The starting design is a nanobody (VHH) set against a PaaI family thioesterase from an Anaerolineae bacterium. Every structure and outcome here reflects how a structure prediction model sees the interface, and none comes from the bench.

Target sequence: MTHQPIPQMTIEALNAACKNTAMEVMGIEAIAIDDEQIELHMPITNAARQPMGLMHGGINMLLAETAASMHSAYLADMTKEAPVGIEINGSHLRSARDGTVKTVGRVLRRTRSLVFHQVDIYHMESGQLLCSARVTNFFKPLPGTNSADG

Starting nanobody: QVQLVESGGGLVQPGGSLRLSCAASGFTFSIAIMAWFRQAPGKEREGVSWLLIGFGLTTYVDSVKDRFTISRHNANNTVYLQMNMLKPEDTAIYYCAAIVYRERGGLAEIEAYWGQGTQVTVSS

Predicted structure:
Amino acid sequence: MTHQPIPQMTIEALNAACKNTAMEVMGIEAIAIDDEQIELHMPITNAARQPMGLMHGGINMLLAETAASMHSAYLADMTKEAPVGIEINGSHLRSARDGTVKTVGRVLRRTRSLVFHQVDIYHMESGQLLCSARVTNFFKPLPGTNSADG
Amino acid sequence: QVQLVESGGGLVQPGGSLRLSCAASGFTFSIAIMAWFRQAPGKEREGVSWLLIGFGLTTYVDSVKDRFTISRHNANNTVYLQMNMLKPEDTAIYYCAAIVYRERGGLAEIEAYWGQGTQVTVSS
Repeated sequence: MTHQPIPQMTIEALNAACKNTAMEVMGIEAIAIDDEQIELHMPITNAARQPMGLMHGGINMLLAETAASMHSAYLADMTKEAPVGIEINGSHLRSARDGTVKTVGRVLRRTRSLVFHQVDIYHMESGQLLCSARVTNFFKPLPGTNSADG
Repeated sequence: QVQLVESGGGLVQPGGSLRLSCAASGFTFSIAIMAWFRQAPGKEREGVSWLLIGFGLTTYVDSVKDRFTISRHNANNTVYLQMNMLKPEDTAIYYCAAIVYRERGGLAEIEAYWGQGTQVTVSS
């Protein structure tokens, strides 16, 4: 029986990958992950605010993209494929000014080459839903797994 | 220009150790996937070990797990493969590989680059 190597994607690995990225600047932290979903937390600081002092609606899309991309990396065999975000859409339902947001990305469907996530973003202190989004990732094959073209 | 230069191969007795080195240049090392592959006589090239640098993760094919260790030098773009408890079955040409993103026309593409290989021979 051959065992294919699959990288052990842990919360620690996901958070380490945030160093020197937009996720670090925003304070985005992965909290929990399994085969069905991922949870992120982010404090609302001035880095996330638009000129009227509310959390910028675009931050909801950043959070949704981040959750789906991280969960796709968890689902992938990163020795053979890399997830690439190819579509995102969402509805901004409520605004928040302060506190912490919780982002929950859940798998809607996975095919051989695609994964679709529903991503919901909540204001933790009030429990209210701020944004509902859908994100699609494509698992792009990495070159050279059986290649002799090197 | 991407360059991968392997070194450290040689002849060793069963149970011995070797450390392979791969000096890498021409790409952003901190987010690359670095890997070691090997090709034994009459066999297809197979993956041995991977270092997903951006994630700080390593993984190994089962046949070398607990005997081989992939690592990197923090101060330079060098990846190592420490091979312990070597067996005749480990005899192969070992290749360093880099899986990287390259920009093409404003878009990022994933490409693989290969070194020339270094021979490891385990013989009693």

Residues are numbered sequentially along each chain, not by an antibody scheme. The nanobody sits on two largely nonpolar patches. In CDR2, Phe55 lies across the target's Met9, Ala13, Ala17 and Met78, with Leu57 sharing Met9 and Ala13. Nearby, the binder's Trp50, Leu52 and Thr59 meet target Thr79, Met78 and Pro7, respectively. At the second patch, Ile99, Ile110 and Ala112 of CDR3 and the framework's Trp114 cover the target loop from Leu142 to Gly144. This design is the current lead as the rounds begin.

## Round 1: Positions 101 and 112

The changes are Tyr101→Phe + Ala112→Leu, both in CDR3. Tyr101 grazes target Ala82, and Ala112 rests on target Pro143.

Compared with the current lead, this binder shows a loss of predicted affinity. It has no reliable pose, so its new contacts are unknown. Leucine may be too long to fit beside the target's proline, or the lost hydroxyl may matter.

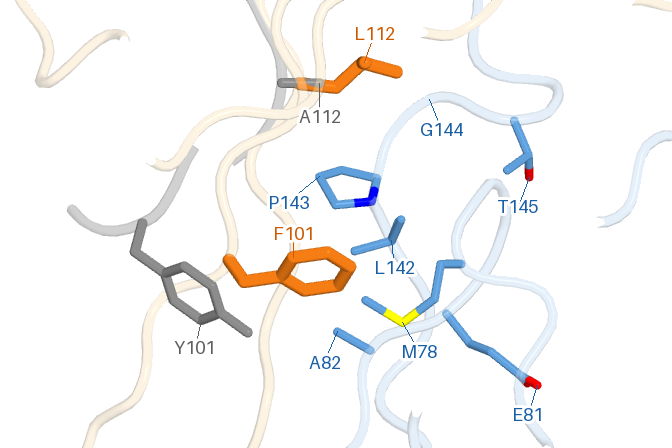
Ala112→Leu + Tyr101→Phe laid onto the earlier pose near target Ala82, Leu142 and Pro143, with old side chains gray, new ones orange and target residues blue. In every panel, a dashed line is a polar contact in that particular model; the text counts only contacts that most of the models share.

## Round 2: Positions 55 and 57

Phe55→Val + Leu57→Ile alters two CDR2 residues that share target Met9 and Ala13, with Phe55 also reaching target Ala17 and Met78.

Per the model, binding moves downward, and the placement becomes uncertain. Alanines leave a helix face shallow and open, which suits a broad ring. Valine probably covers too little of it, while isoleucine reshapes the neighboring contact.

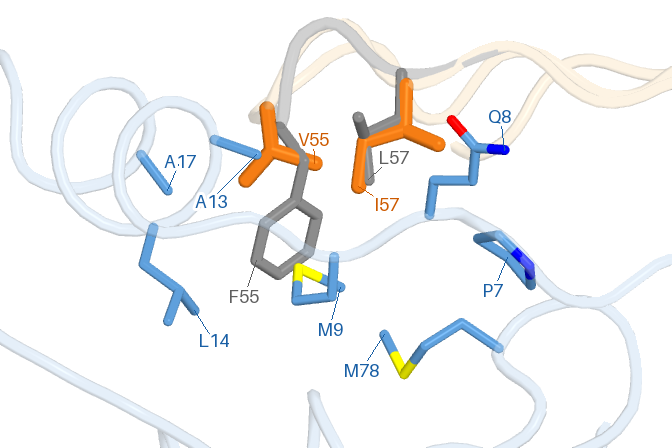
Phe55→Val + Leu57→Ile laid onto the earlier pose near target Met9, Ala13, Ala17 and Met78.

## Round 3: Positions 33 and 52

Next comes Ile33→Trp + Leu52→Met. In CDR1, Ile33 brushes target Met78 and Leu142, while Leu52 in CDR2 leans on that same methionine.

With these changes, engagement is predicted to be impaired, and no dependable pose emerges. Tryptophan may crowd the space between the two patches, or flexible methionine may pack less firmly than leucine.

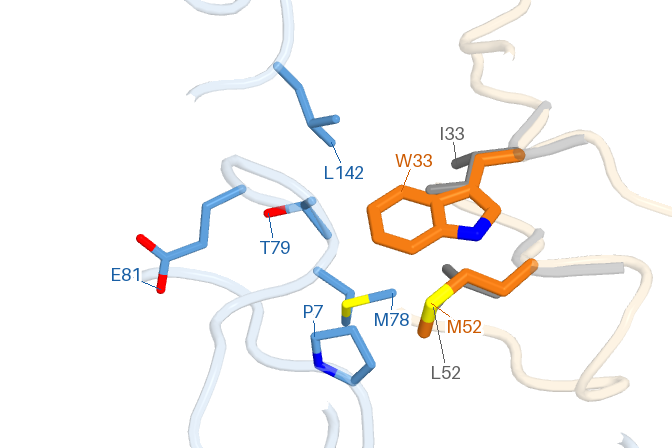
Ile33→Trp + Leu52→Met laid onto the earlier pose near target Met78, Thr79 and Leu142.

## Round 4: Positions 55 and 57

Phe55→Leu + Leu57→Arg returns to the pair covering target Met9 and Ala13, replacing also the ring that reaches target Ala17 and Met78.

The model expects binding to fall and cannot settle on a pose. Leucine lacks the ring's flat face, and arginine brings a charge to a nonpolar surface. Either could account for the loss.

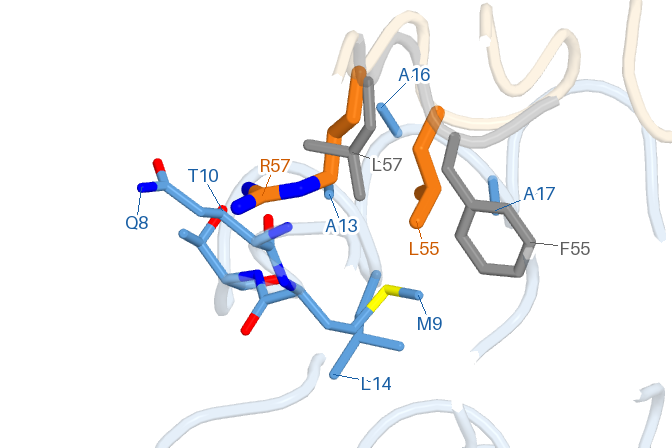
Phe55→Leu + Leu57→Arg laid onto the earlier pose near target Met9, Ala13 and Ala17.

## Round 5: Positions 57 and 99

Leu57→Met + Ile99→Val makes one conservative change at each patch. Leu57 contacts target Met9 and Ala13, and Ile99 contacts target Leu142.

The modelled complex is less stable, with no trustworthy geometry. Both new residues are hydrophobic, so shape is the likelier issue: methionine gives up leucine's branch, and valine is a carbon short of isoleucine.

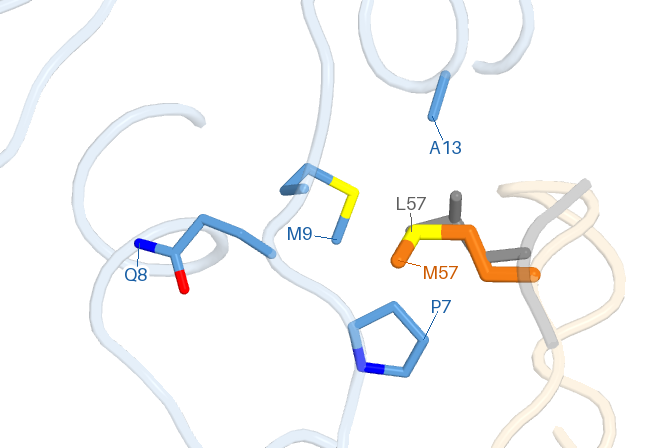
Leu57→Met with target Pro7, Gln8, Met9 and Ala13.

## Round 6: Positions 53 and 110

Ile53→Ala + Ile110→Val shortens two side chains. Ile53 in CDR2 has no lasting contact with the target, whereas Ile110 sits against target Leu142 and Pro143.

Should the binder carry both, its affinity is expected to fall. The pose is unresolved, and the known contacts cannot say which change, if either alone, is responsible.

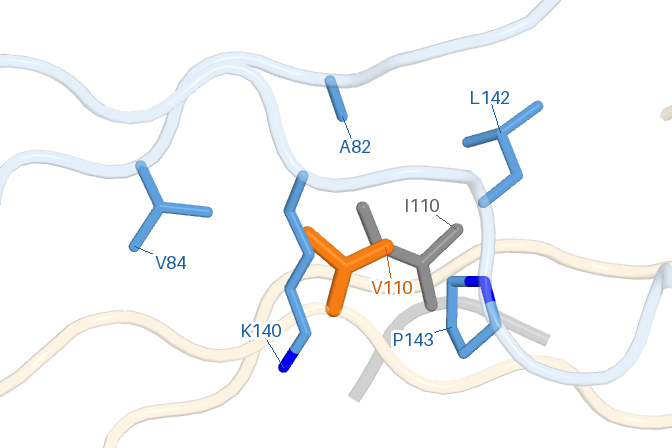
Ile110→Val with target Ala82, Lys140, Leu142 and Pro143.

## Round 7: Positions 99 and 110

Ile99→Val + Ile110→Asp replaces both CDR3 isoleucines that touch target Leu142, with Ile110 also meeting target Pro143.

Relative to the current lead, still the starting design, predicted affinity drops and the binder cannot be placed with confidence. Burying a carboxylate against leucine and proline would be costly, although Val99, now in its second losing variant, may share the blame.

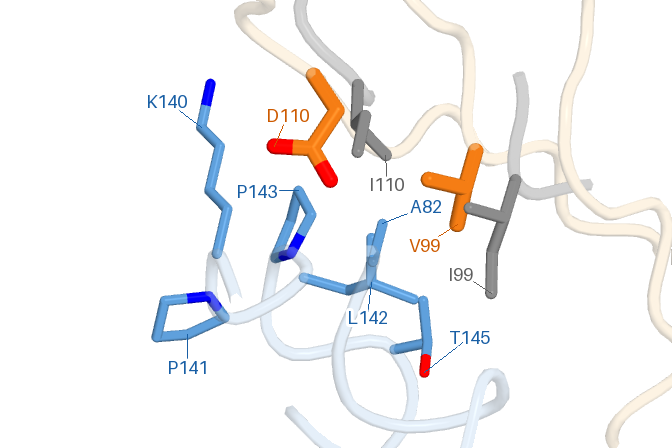
Ile110→Asp + Ile99→Val with target Lys140, Leu142 and Pro143.

## Round 8: Positions 59 and 110

The changes are Thr59→Tyr + Ile110→Val. Thr59 touches target Pro7, and Ile110 lies on target Leu142 and Pro143.

Per the model, binding moves upward, and this variant becomes the current lead. The pose shifts. Tyr59 packs against target Ile6, Pro7 and Thr79 and hydrogen bonds to the Pro7 backbone, while Val110 now meets target Ala82 and Lys140.

Elsewhere, the binder's Tyr101 gains a hydrogen bond to the backbone of target Pro83, Glu109 forms a salt bridge with target Lys140, and Phe55 trades target Met78 for Leu14. Tyrosine's longer reach plausibly helps, but the gain belongs to the pair and the new seating. Val110 also featured in the loss of round 6, so its effect seems to depend on context.

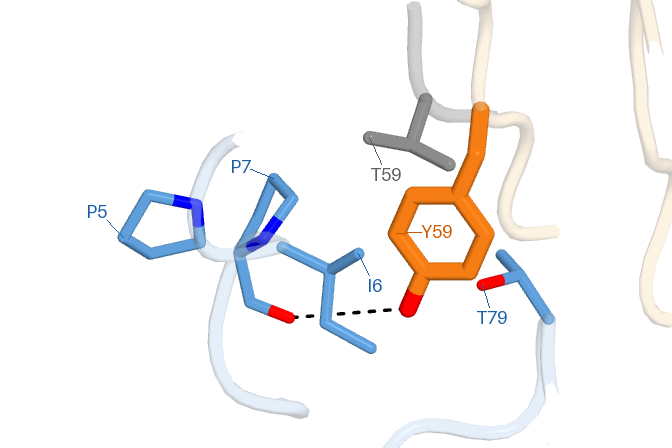
Thr59→Tyr with target Ile6, Pro7 and Thr79.

## Round 9: Positions 52 and 57

Leu52→Trp + Leu57→Thr replaces the CDR2 leucines, the first lying against target Met78 and the second against target Met9 and Ala13.

Engagement is predicted to be severely impaired, and no convincing pose remains. Tryptophan's double ring may overfill the space at 52, while small, polar threonine would leave nonpolar surface exposed at 57.

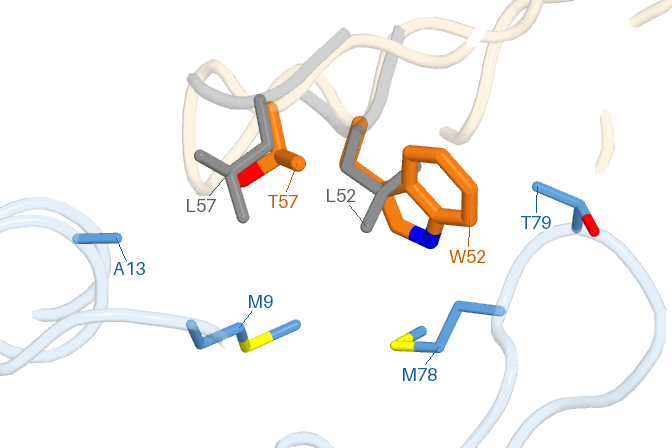
Leu52→Trp + Leu57→Thr laid onto the earlier pose near target Met9, Ala13 and Met78.

## Round 10: Positions 52 and 54

In Leu52→Phe + Gly54→Ala, the outgoing leucine contacts target Met78, and the glycine skims target Ala16 and Ala17.

The model expects binding to rise sharply, and the pair enters the current lead. Phe52 spans target Pro7 and Met78, and Phe55 regains Met78. Tyr59 gives up both its packing and its hydrogen bond with target Pro7, so that bond appears dispensable. Aromatic rings pair well with proline and methionine, which makes Phe52 an attractive explanation. Ala54 still only skims the helix, but it could contribute by stiffening CDR2.

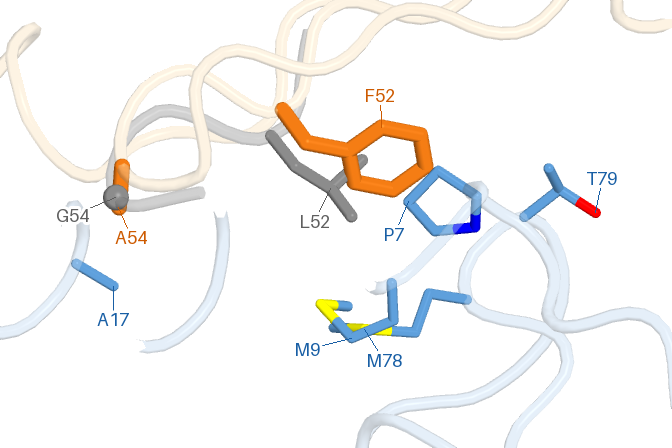
Leu52→Phe + Gly54→Ala with target Pro7, Met9, Ala17 and Met78.

## Round 11: Positions 52 and 57

The changes are Phe52→Ile + Leu57→Ile. Phe52 bridges target Pro7 and Met78, and Leu57 by now touches target Pro7 as well as Met9 and Ala13.

The modelled complex is far less stable and has no well-defined pose. Isoleucine branches close to the backbone, so it may reproduce neither the ring's span nor leucine's fit. Being hydrophobic is apparently not enough here.

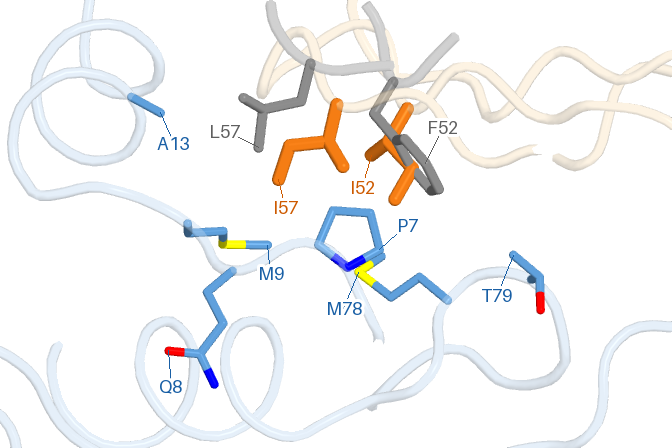
Leu57→Ile + Phe52→Ile with target Pro7, Met9, Ala13 and Met78.

## Round 12: Positions 104 and 112

Arg104→Gly + Ala112→Val alters CDR3. Arg104 makes no consistent contact with the target, and Ala112 rests on target Pro143.

With both in place, affinity is expected to rise, and the variant takes over as the current lead. Val112 reaches target Leu142 as well as Pro143, while Gly104 stays clear of the target. Compact valine may fill a gap that the leucine of round 1 could not fit, although the partner change and background differ. Glycine might also let the loop bend more easily.

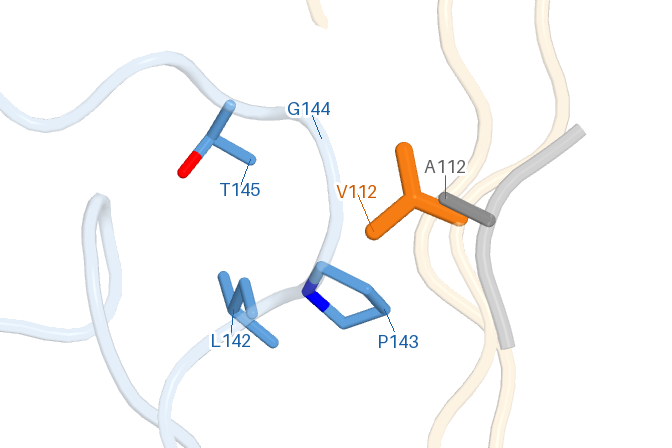
Ala112→Val with target Leu142, Pro143, Gly144 and Thr145.

## Round 13: Positions 52 and 54

Phe52→Tyr + Ala54→Trp enlarges two CDR2 residues. Phe52 lies on target Pro7 and Met78, and Ala54 grazes target Ala13, Ala16 and Ala17.

Against the current lead, this binder shows a large loss of predicted affinity, and its position is uncertain. Tryptophan could collide with the helix that alanine just clears. The added hydroxyl at 52 might also be buried without a partner.

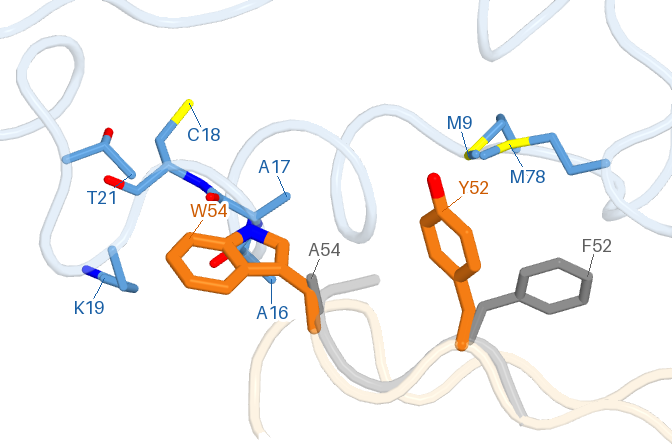
Phe52→Tyr + Ala54→Trp laid onto the earlier pose near target Ala16, Ala17 and Met78.

## Round 14: Positions 55 and 101

The changes are Phe55→Tyr + Tyr101→Ile. Phe55 covers target Met9, Ala13, Ala17 and Met78, while Tyr101 packs against target Ala82 and hydrogen bonds to the backbone of target Pro83.

Per the model, binding moves steeply downward, leaving no credible pose. The pair probably strains both patches, pushing a hydroxyl into a nonpolar site at 55 and removing a ring and hydroxyl from 101.

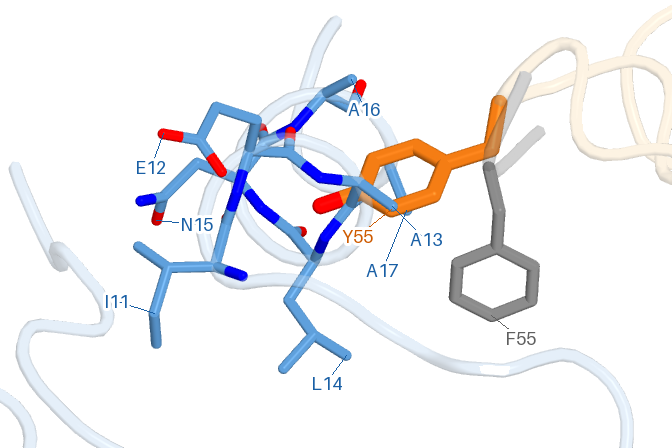
Phe55→Tyr laid onto the earlier pose near target Ala13, Leu14, Ala16 and Ala17.

## Round 15: Positions 29 and 53

Phe29→Ile + Ile53→Ala changes one residue in CDR1 and one in CDR2, neither in steady contact with the target.

Engagement is predicted to be enhanced, and both changes pass into the current lead. Neither new residue gains a steady contact, and Tyr59 loses its packing on target Thr79, so the contacts do not explain the gain. An effect on loop shape is possible. Ala53 was part of the loss in round 6, a reminder that a paired result says little about either member.

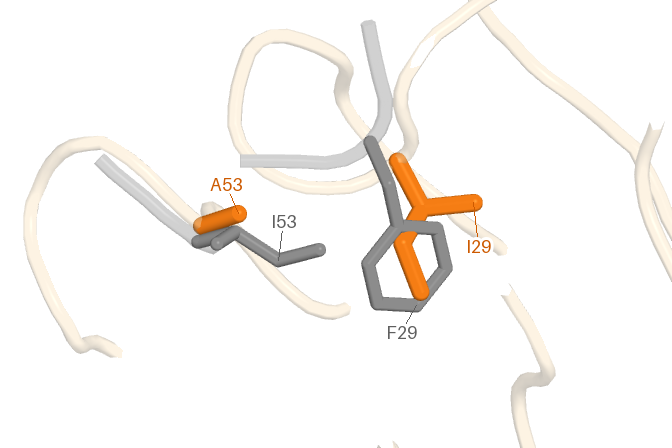
Phe29→Ile + Ile53→Ala, with no target residue close enough to be drawn.

## Round 16: Positions 33 and 109

The changes are Ile33→Thr + Glu109→Asp. Ile33 brushes target Met78, and Glu109, once in a salt bridge, now only grazes target Lys140.

The model expects binding to hold about level, so the current lead stays. Neither new residue keeps a steady contact. Phe55 picks up target Leu14 and Ala73, Leu57 picks up target Gln8, and both Phe52 and Leu57 leave target Pro7. The old contacts at 33 and 109 were probably worth little, or the rearrangement offsets their loss.

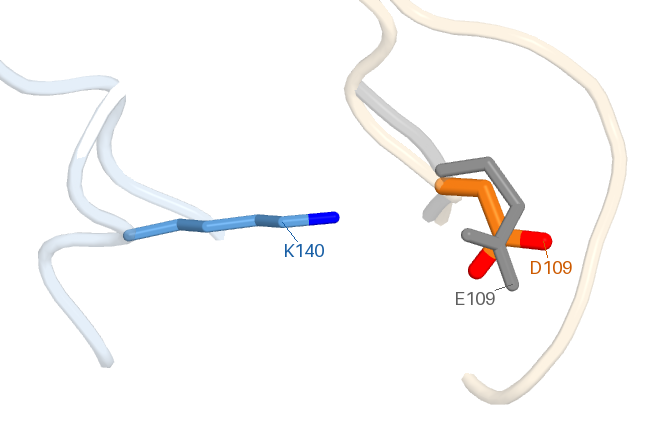
Glu109→Asp with target Lys140.

## What this target wants

The best design overall comes from round 15. It is predicted to bind far better than the start, with a confidently modelled interface. It carries Phe29→Ile + Leu52→Phe + Ile53→Ala + Gly54→Ala + Thr59→Tyr + Arg104→Gly + Ile110→Val + Ala112→Val.

Final nanobody: QVQLVESGGGLVQPGGSLRLSCAASGFTISIAIMAWFRQAPGKEREGVSWLFAAFGLTYYVDSVKDRFTISRHNANNTVYLQMNMLKPEDTAIYYCAAIVYREGGGLAEVEVYWGQGTQVTVSS

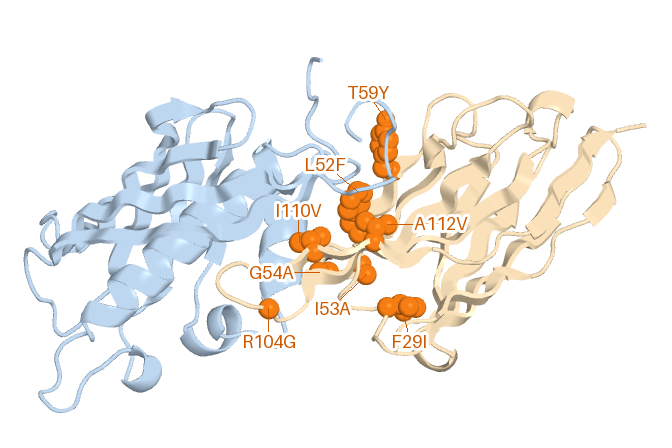
The whole final complex, with the target pale blue, the binder pale orange and side chains that differ from the start as orange spheres.

The predictions favor a closely fitted, aromatic CDR2. Phe52 covers target Ile6, Pro7 and Met78, Phe55 covers target Met9, Ala13, Ala17 and Met78, and Leu57 lies on target Pro7, Met9 and Ala13. Trp50 and Tyr59 flank them, on target Thr79 and Ile6, respectively. Every variant that replaces Phe52, Phe55 or Leu57 is predicted to bind worse, though each carries two changes.

In CDR3, the predictions favor compact branched residues: Ile99 on target Leu142, Val110 on target Ala82 and Lys140, and Val112 on target Leu142, Pro143 and Thr145. Tyr101 supplies a hydrogen bond to the backbone of target Pro83, and Leu107 meets target Ile86. The framework helps hold the target loop, with Phe37 on its Thr145, Trp114 on its Gly144 and Arg45 hydrogen bonded to the Gly144 backbone.

The predictions argue against tryptophan at binder positions 33, 52 and 54, added hydroxyls at 52 and 55, and polar or charged residues at 57 and 110. A salt bridge to target Lys140 seems optional. Above all, they favor nonpolar side chains whose size and shape match the surface beneath them.